# Side-chain replacements in a minibinder against a bacterial MaoC-like acyl dehydratase

Target, a bacterial MaoC-like acyl dehydratase: MSKIEYDKMEVGQELPPLKTEVITHANLVRYAGASGDFNPIHNDPDFARKTGLDGTIAHGMYVMAQLGRLCTSWADQKQIKEFGVTFKNMTKPGQKLTCTGKVKRKKEENGEKLITVAVEATDDSGEVKCSGEMVVVA

Starting minibinder: MRYKITVYSDITTYDDKDGDGKPPYESSRIERVFIIDIDDDDDDLFVLLLFAILSADAASKKSDGFVRIKSLHIKREKEEE

Nothing was measured in the laboratory, and all structures and effects on binding described here were computed.

## Helix 1 and strand 3

Round 1 introduced L50S in helix 1 of the binder, where the leucine had rested against target Ser35. The predicted consequence was improved binding. The binder shifted, and its new serine formed a hydrogen bond with target Tyr31 and touched Met61. In the new pose, binder Asp40 bonded through the backbone to target Gln77, and binder Asp41 formed a salt bridge with target Lys78. A small hydroxyl side chain probably suited the neighboring tyrosine and let the helix settle differently. This variant became the working design.

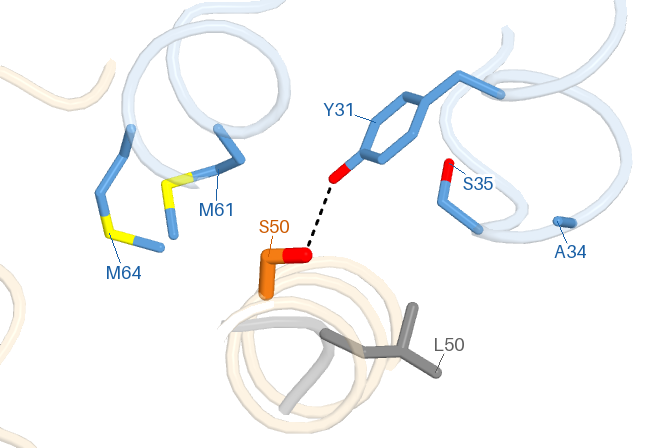
L50S near target Tyr31, Ser35 and Met61, with the old side chain in gray, the new one in orange and target residues in blue. Only one of the repeated predictions is pictured each time, with dashes for its possible hydrogen bonds; the text follows the consensus of the predictions, so the two can differ.

Round 2 combined S9A+F51L. Binder Ser9, in strand 1, had no lasting target contact, while Phe51 in helix 1 lay against target Tyr31, Ala34 and Ser35. For this variant, the interface was predicted to bind worse, and the pair was dropped. Ala9 made no contact either, and Leu51 no longer reached target Tyr31. The links from binder Asp40 and Asp41 also disappeared. This round alone could not assign the loss to either replacement.

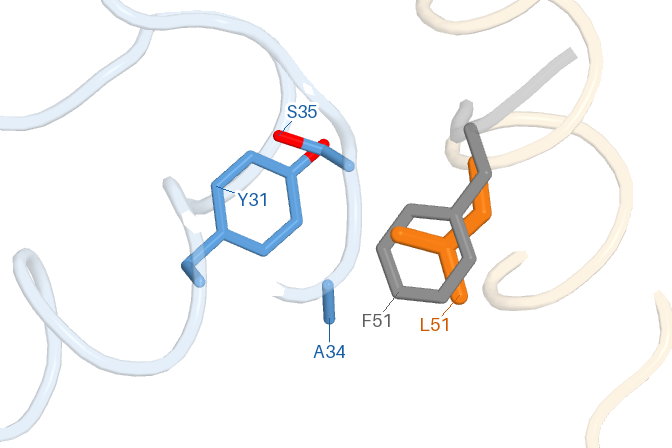
F51L beside target Tyr31, Ala34 and Ser35.

Round 3 paired I53P+I69S. Binder Ile53 in helix 1 grazed target Met61, and Ile69 in strand 3 lay against target Met61 and Phe87. If tested, the variant would be expected to fall far behind the working design, so it was discarded. The pose moved, Pro53 met target Ser35, and Ser69 only brushed target Phe87. Proline may have distorted the helix, and serine offered little to a nonpolar patch.

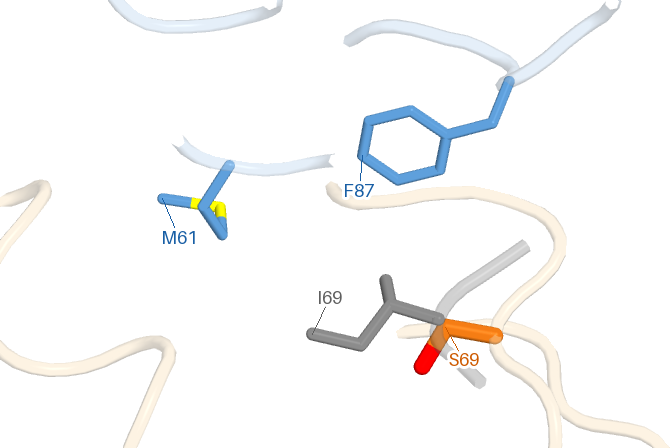
I69S near target Met61 and Phe87.

Round 4 made K75P in strand 3, where the binder's lysine lay alongside target Glu82. The predicted effect was much weaker binding, and proline was rejected. No reliable placement of the binder emerged. Position 75 sat between binder Ile74 and Arg76, whose backbones bonded to target Phe83 and Lys81, so proline's constrained ring plausibly disturbed the pairing of the strands.

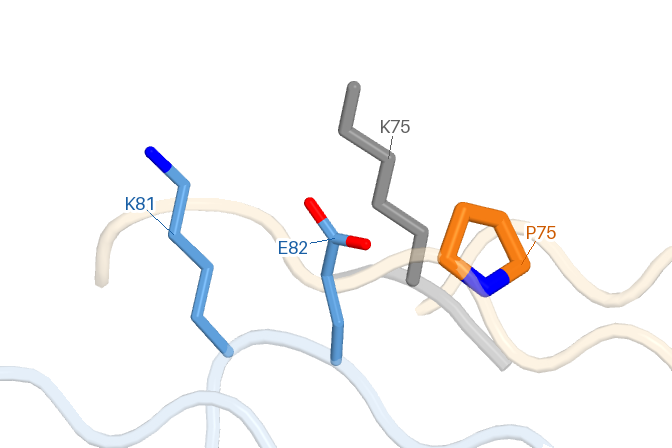
K75P near target Lys81 and Glu82, with the variant superimposed on the earlier design's pose.

Round 5 applied K70L+L72W to the same strand. Binder Lys70 shared backbone hydrogen bonding with target Phe87, and Leu72 did so with target Val85 while its side chain met Met61, Met64 and Val85. The modelled interface bound less well, and neither replacement was kept. Both backbone pairings survived, but tryptophan exchanged side-chain contact with target Val85 for Phe83, and the binder's hydrogen bonds to target Gln77 were lost. The large ring may have fitted poorly, although its effect was not isolated.

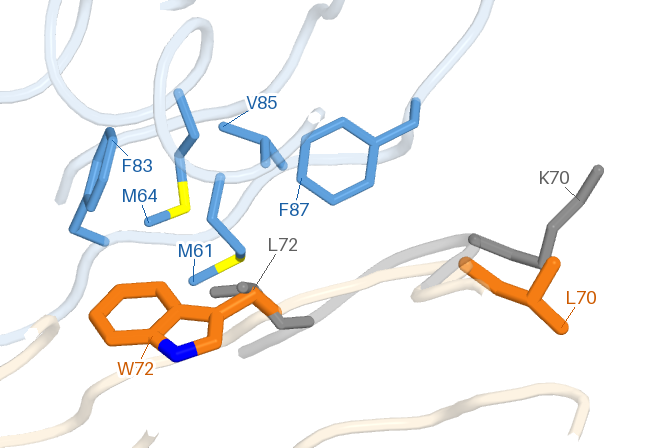
K70L+L72W with target Met61, Met64, Phe83, Val85 and Phe87.

## The start of helix 1 and the neighboring strand

Round 6 introduced L45I+F46L at the start of helix 1. Binder Leu45 touched target Gln77 and bonded to it through the backbone, while Phe46 lay among target Gly68, Cys71, Thr72, Ile80 and Phe83. In a test, this pair should trail the working design, according to the prediction, and it was set aside. Neither new residue held a lasting contact. Leucine probably could not fill the space taken by the aromatic ring, and the β-branched isoleucine may have suited the helix less well.

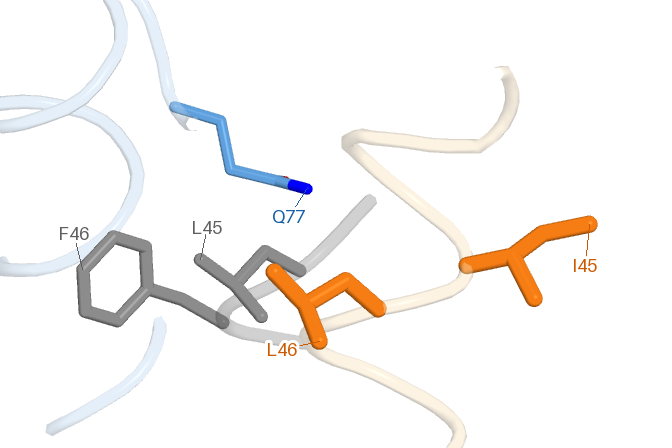
L45I+F46L near target Gln77, with the old binder superimposed on the new pose.

Round 7 combined L45V+I53L in helix 1, replacing the binder leucine next to target Gln77 and the isoleucine that skimmed target Met61. The computed result was poorer binding, which left the working design unchanged. In a shifted pose, Val45 met target Phe83 and Leu53 met target Asp37 and Met61. These gains apparently did not make up for the lost links to target Gln77 and Lys78.

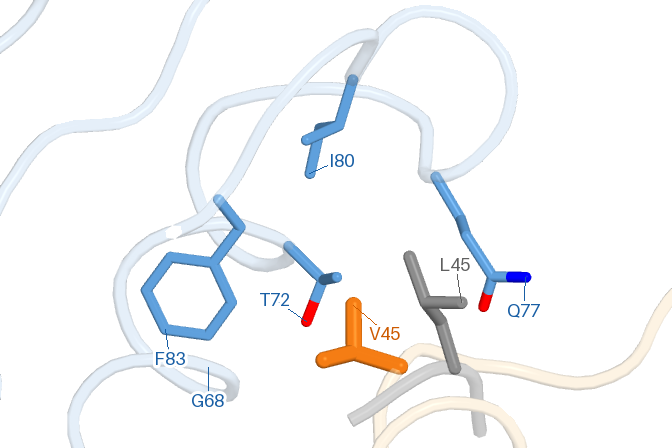
L45V with target Gly68, Thr72, Gln77, Ile80 and Phe83.

Round 8 made L72N+R76L in strand 3. Binder Leu72 sat against target Met61, Met64 and Val85, while Arg76 bonded to the backbone of target Lys78 and paired with Lys81. For this variant, binding was predicted to be far worse, and it was abandoned. The binder could not be positioned with confidence. A polar amide in a nonpolar pocket and the removal of arginine's hydrogen-bonding group were both plausible causes.

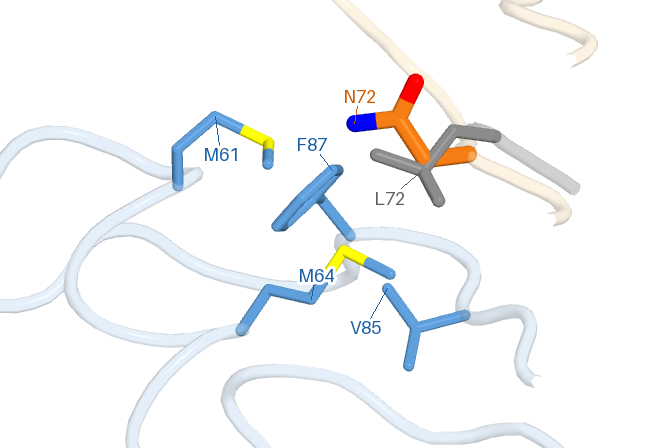
L72N near target Met61, Met64, Val85 and Phe87.

Round 9 paired I69V+L72F in that strand, where binder Ile69 touched target Met61 and Phe87, and Leu72 touched target Met61, Met64 and Val85. The variant would be expected to finish behind the working design and was not retained. Valine no longer reached target Met61. Phenylalanine, like tryptophan earlier, kept the backbone pairing but lost side-chain contact with target Val85. Leucine's size and branching may have fitted best, though position 72 was never changed alone.

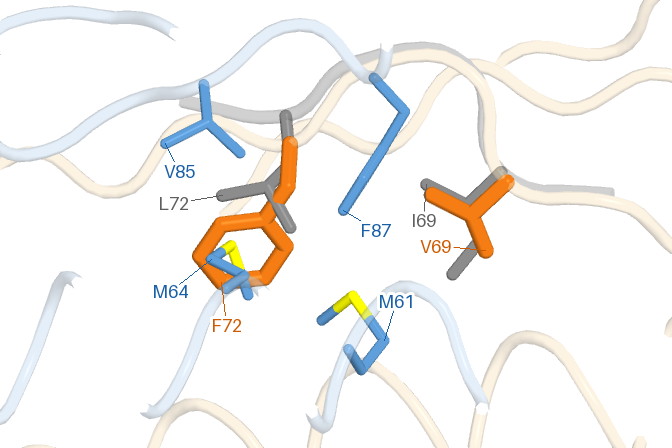
I69V+L72F with target Met61, Met64, Val85 and Phe87.

Round 10 introduced D44L in the binder loop before helix 1, where the aspartate only just reached target Gln77. The predicted consequence was weaker binding, so aspartate stayed. Leucine touched target Gln77 and bonded to it through the backbone, but the pose shifted and binder Asp40, Asp41 and Asp43 lost their links to target Gln77 and Lys78. The aspartate may have helped to shape this acidic loop.

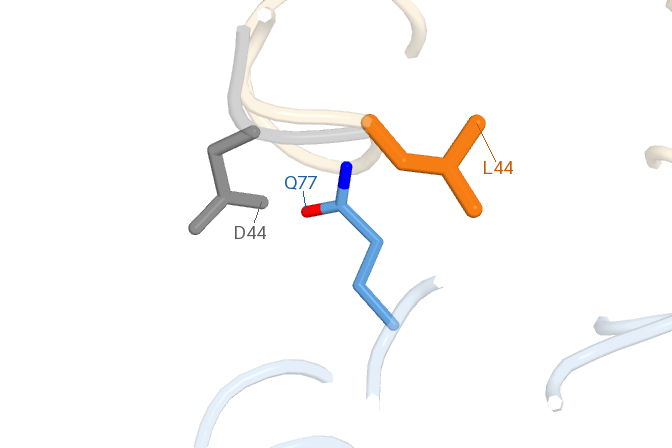
D44L near target Gln77, with the old binder superimposed on the new pose.

## Aromatic side chains of the binder

Round 11 made F66A in strand 3, removing a ring that lay against target Pro40 and Phe47. The modelled interface bound about as well as before, and the working design was left as it was. Alanine had no lasting target contact, which suggested that the ring's contacts contributed little.

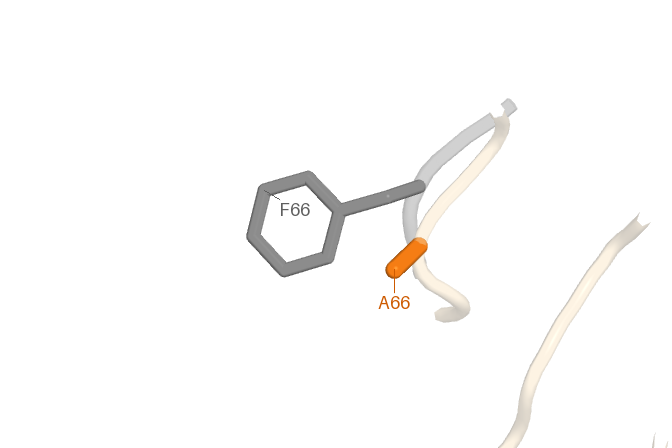
F66A with the old binder superimposed on the new pose and no target residue near enough to be drawn.

Round 12 examined F51L alone, at the helix 1 position facing target Tyr31, Ala34 and Ser35. If tested, it would be expected to come out level with the working design, and it was not adopted. Leucine only grazed target Ser35, while binder Phe46 and Leu49 gained contact with target Met64. The ring thus seemed dispensable, and the loss in round 2 more likely arose from S9A or from the combination.

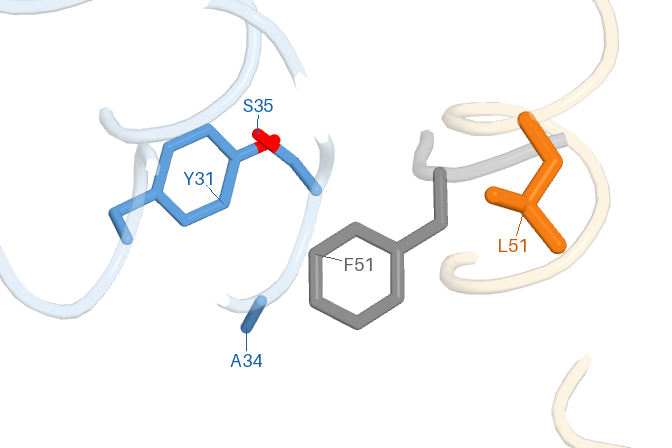
F51L beside target Tyr31, Ala34 and Ser35.

Round 13 combined L45Y+F66V. Binder Leu45 in helix 1 adjoined target Gln77, and Phe66 in strand 3 met target Pro40 and Phe47. Binding was predicted to worsen, and the pair was dropped. Tyrosine bonded to the backbone of target Gln77, and valine brushed target Asn39 and Phe47, but binder Asp40 and Asp41 lost their links. Because alanine had been tolerated at position 66, the bulky tyrosine was the likelier cause.

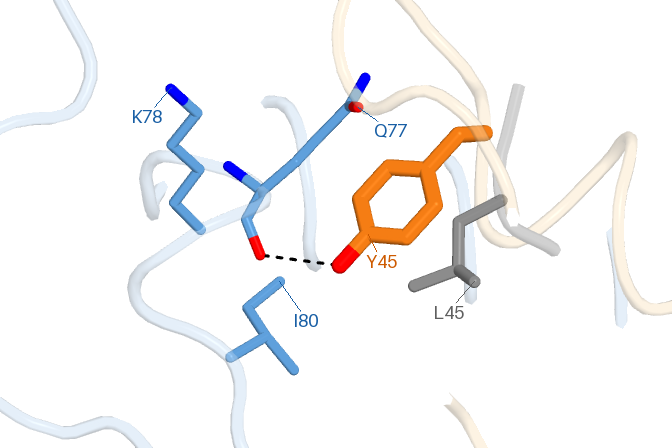
L45Y with target Gln77, Lys78 and Ile80.

Round 14 paired Y14M+F46S. Binder Tyr14, in a loop, had no regular target contact, whereas Phe46 in helix 1 filled the site between target Gly68, Cys71, Thr72, Ile80 and Phe83. For this variant, the computed interface bound worse, and it was rejected. Neither new residue kept hold of the target, and the pose moved, bringing binder Leu45 against target Gly68. Serine was probably too small and polar to stand in for the ring.

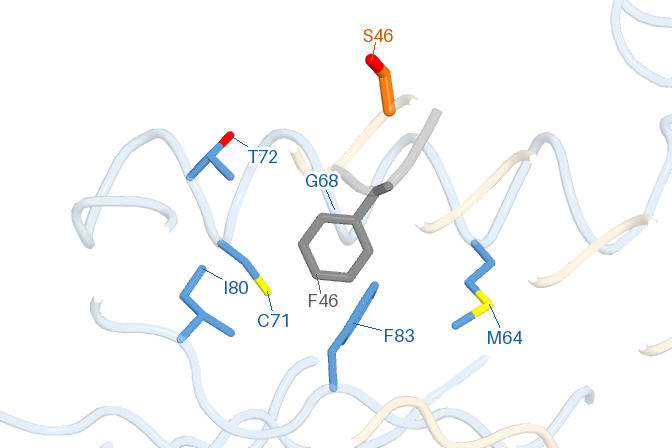
F46S with target Met64, Gly68, Cys71, Thr72, Ile80 and Phe83.

## The length of helix 1

Round 15 introduced G21R+S55R, in a binder loop and in helix 1 respectively, where neither original residue held a target contact. In a test, the pair would be expected to come out ahead, and it became the working design. Arg55 formed a hydrogen bond with the backbone of target Ala34, and Arg21 grazed target Thr51. Arginine's reach probably gave access to groups that the short residues had missed, although the replacements were not assessed separately.

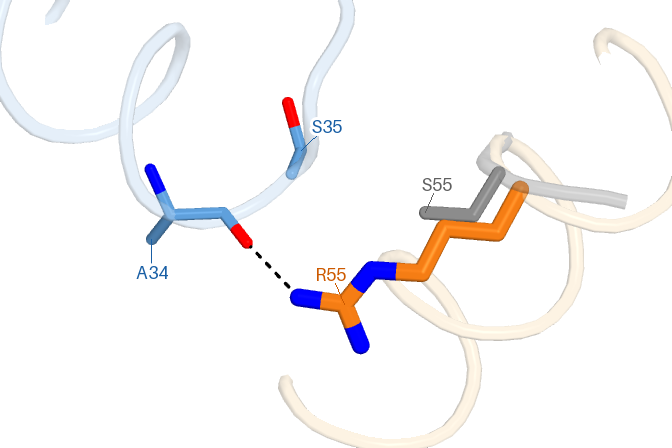
S55R beside target Ala34 and Ser35.

Round 16 made I53F in helix 1, where the binder's isoleucine now rested against target Met61. The predicted consequence was much poorer binding, and isoleucine was retained. Phenylalanine still met target Met61, but binder Ser50 lost both that methionine and its hydrogen bond to target Tyr31. The larger ring probably crowded the site and held the neighboring helical turn away from the target.

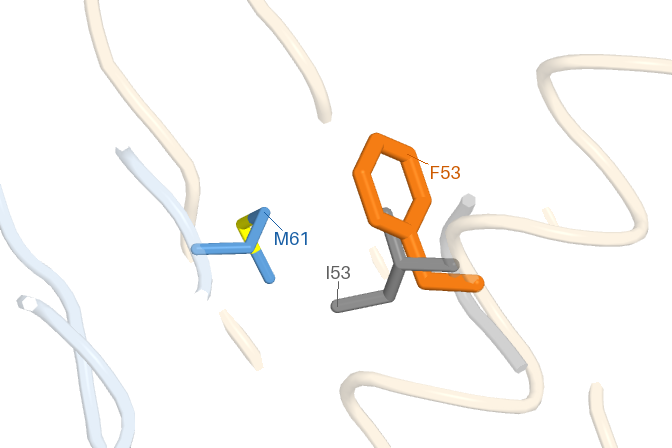
I53F next to target Met61.

Round 17 combined F46L+K70E. Binder Phe46 in helix 1 lay against target Gly68, Thr72, Ile80 and Phe83, and Lys70 in strand 3 paired with the backbone of target Phe87. The modelled interface bound far worse, and both replacements were discarded. Glutamate preserved the pairing, but leucine merely skimmed target Ala65 and Arg69, and binder Ser50 lost its contacts. Removal of the ring was again a likely cause, though the charge reversal may have contributed.

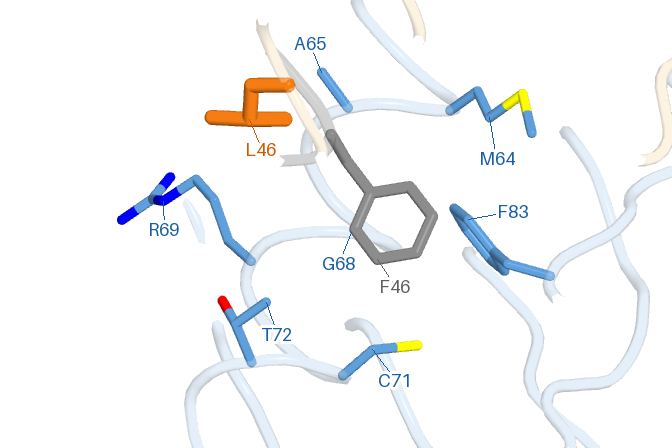
F46L with target Met64, Ala65, Gly68, Arg69, Cys71, Thr72 and Phe83.

Round 18 paired D42V+L54T. Binder Asp42, in the loop before helix 1, brushed target Gln77, and Leu54 in the helix lay against target Tyr31 and Met61. If tested, this variant should outperform the working design, by prediction, and it was carried forward. Valine likewise only brushed target Gln77, while threonine met target Ser35 and Asp37. Binder Val47 also gained contact with target Ala65 and Arg69. A smaller, polar residue at position 54 may have let the helix sit better, but the credit could not be divided.

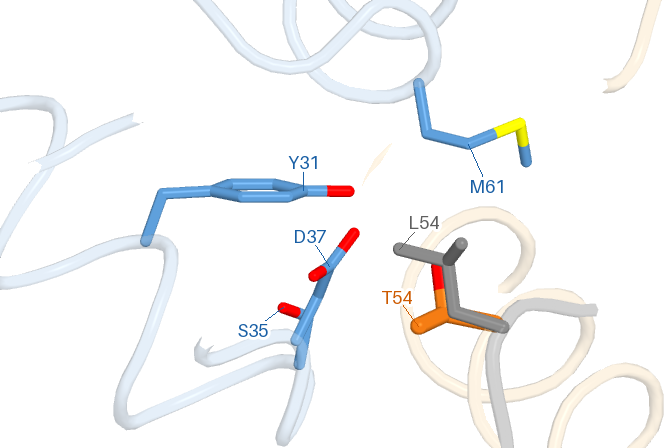
L54T with target Tyr31, Ser35, Asp37 and Met61.

Round 19 made F46Y+I53A in helix 1, where binder Phe46 touched target Gly68, Thr72, Ile80 and Phe83, and Ile53 touched target Met61. The predicted effect was weaker binding, and the pair was not kept. Tyrosine preserved the ring's contacts, but alanine hardly reached target Met61, and binder Ser50 lost contact with it too. Looser packing around the methionine was a plausible explanation, although a cost from tyrosine's hydroxyl could not be excluded.

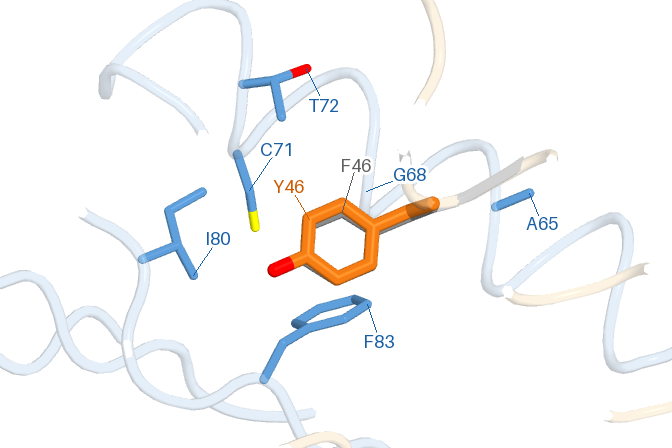
F46Y with target Ala65, Gly68, Cys71, Thr72, Ile80 and Phe83.

## The complete interface

The best design came from round 18 and carried G21R+D42V+L50S+L54T+S55R. It was predicted to bind far better than the starting minibinder, with a confidently modelled interface.

Final minibinder: MRYKITVYSDITTYDDKDGDRKPPYESSRIERVFIIDIDDDVDDLFVLLSFAITRADAASKKSDGFVRIKSLHIKREKEEE

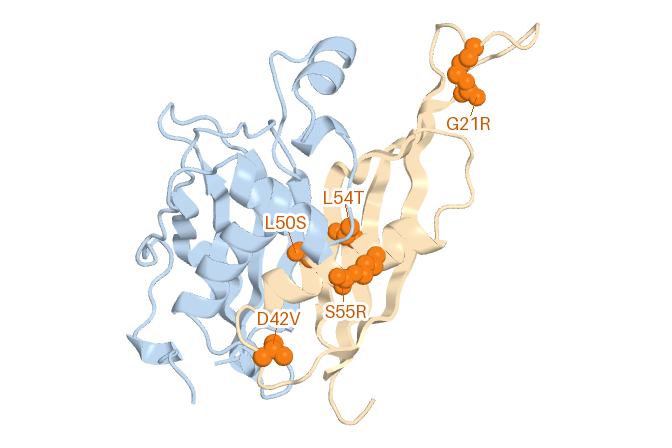
The final complex, with the target in pale blue, the binder in pale orange and side chains that differ from the start as orange spheres.

The predictions favored a binder that paired strand 3 with the target stretch from Lys81 to Phe87, through the backbones of binder residues 70, 72, 74 and 76. On that strand, they preferred aliphatic Ile69 and Leu72 against the target's nonpolar Met61, Val85 and Phe87, with binder Arg76 bonding to the backbone of target Lys78.

On helix 1, they favored an aromatic ring at binder position 46, facing target Gly68, Thr72, Ile80 and Phe83, and a medium-sized isoleucine at 53 against target Met61. Toward target Tyr31, Ala34, Ser35 and Asp37, the preferred binder residues were polar: a small serine at 50 and, each adopted as part of a pair, threonine at 54 and a long arginine at 55. Binder Asp40, Asp44 and Leu45 completed the interface at target Gln77, Lys78 and Arg69, while the rings at binder positions 51 and 66 each appeared dispensable.

The clearest changes to avoid in the binder, each predicted to be harmful on its own, were proline at 75, phenylalanine at 53 and leucine at 44. Evidence from paired replacements also argued against removing the ring at 46, replacing Leu45, shortening Ile69, or putting an aromatic or polar side chain at 72.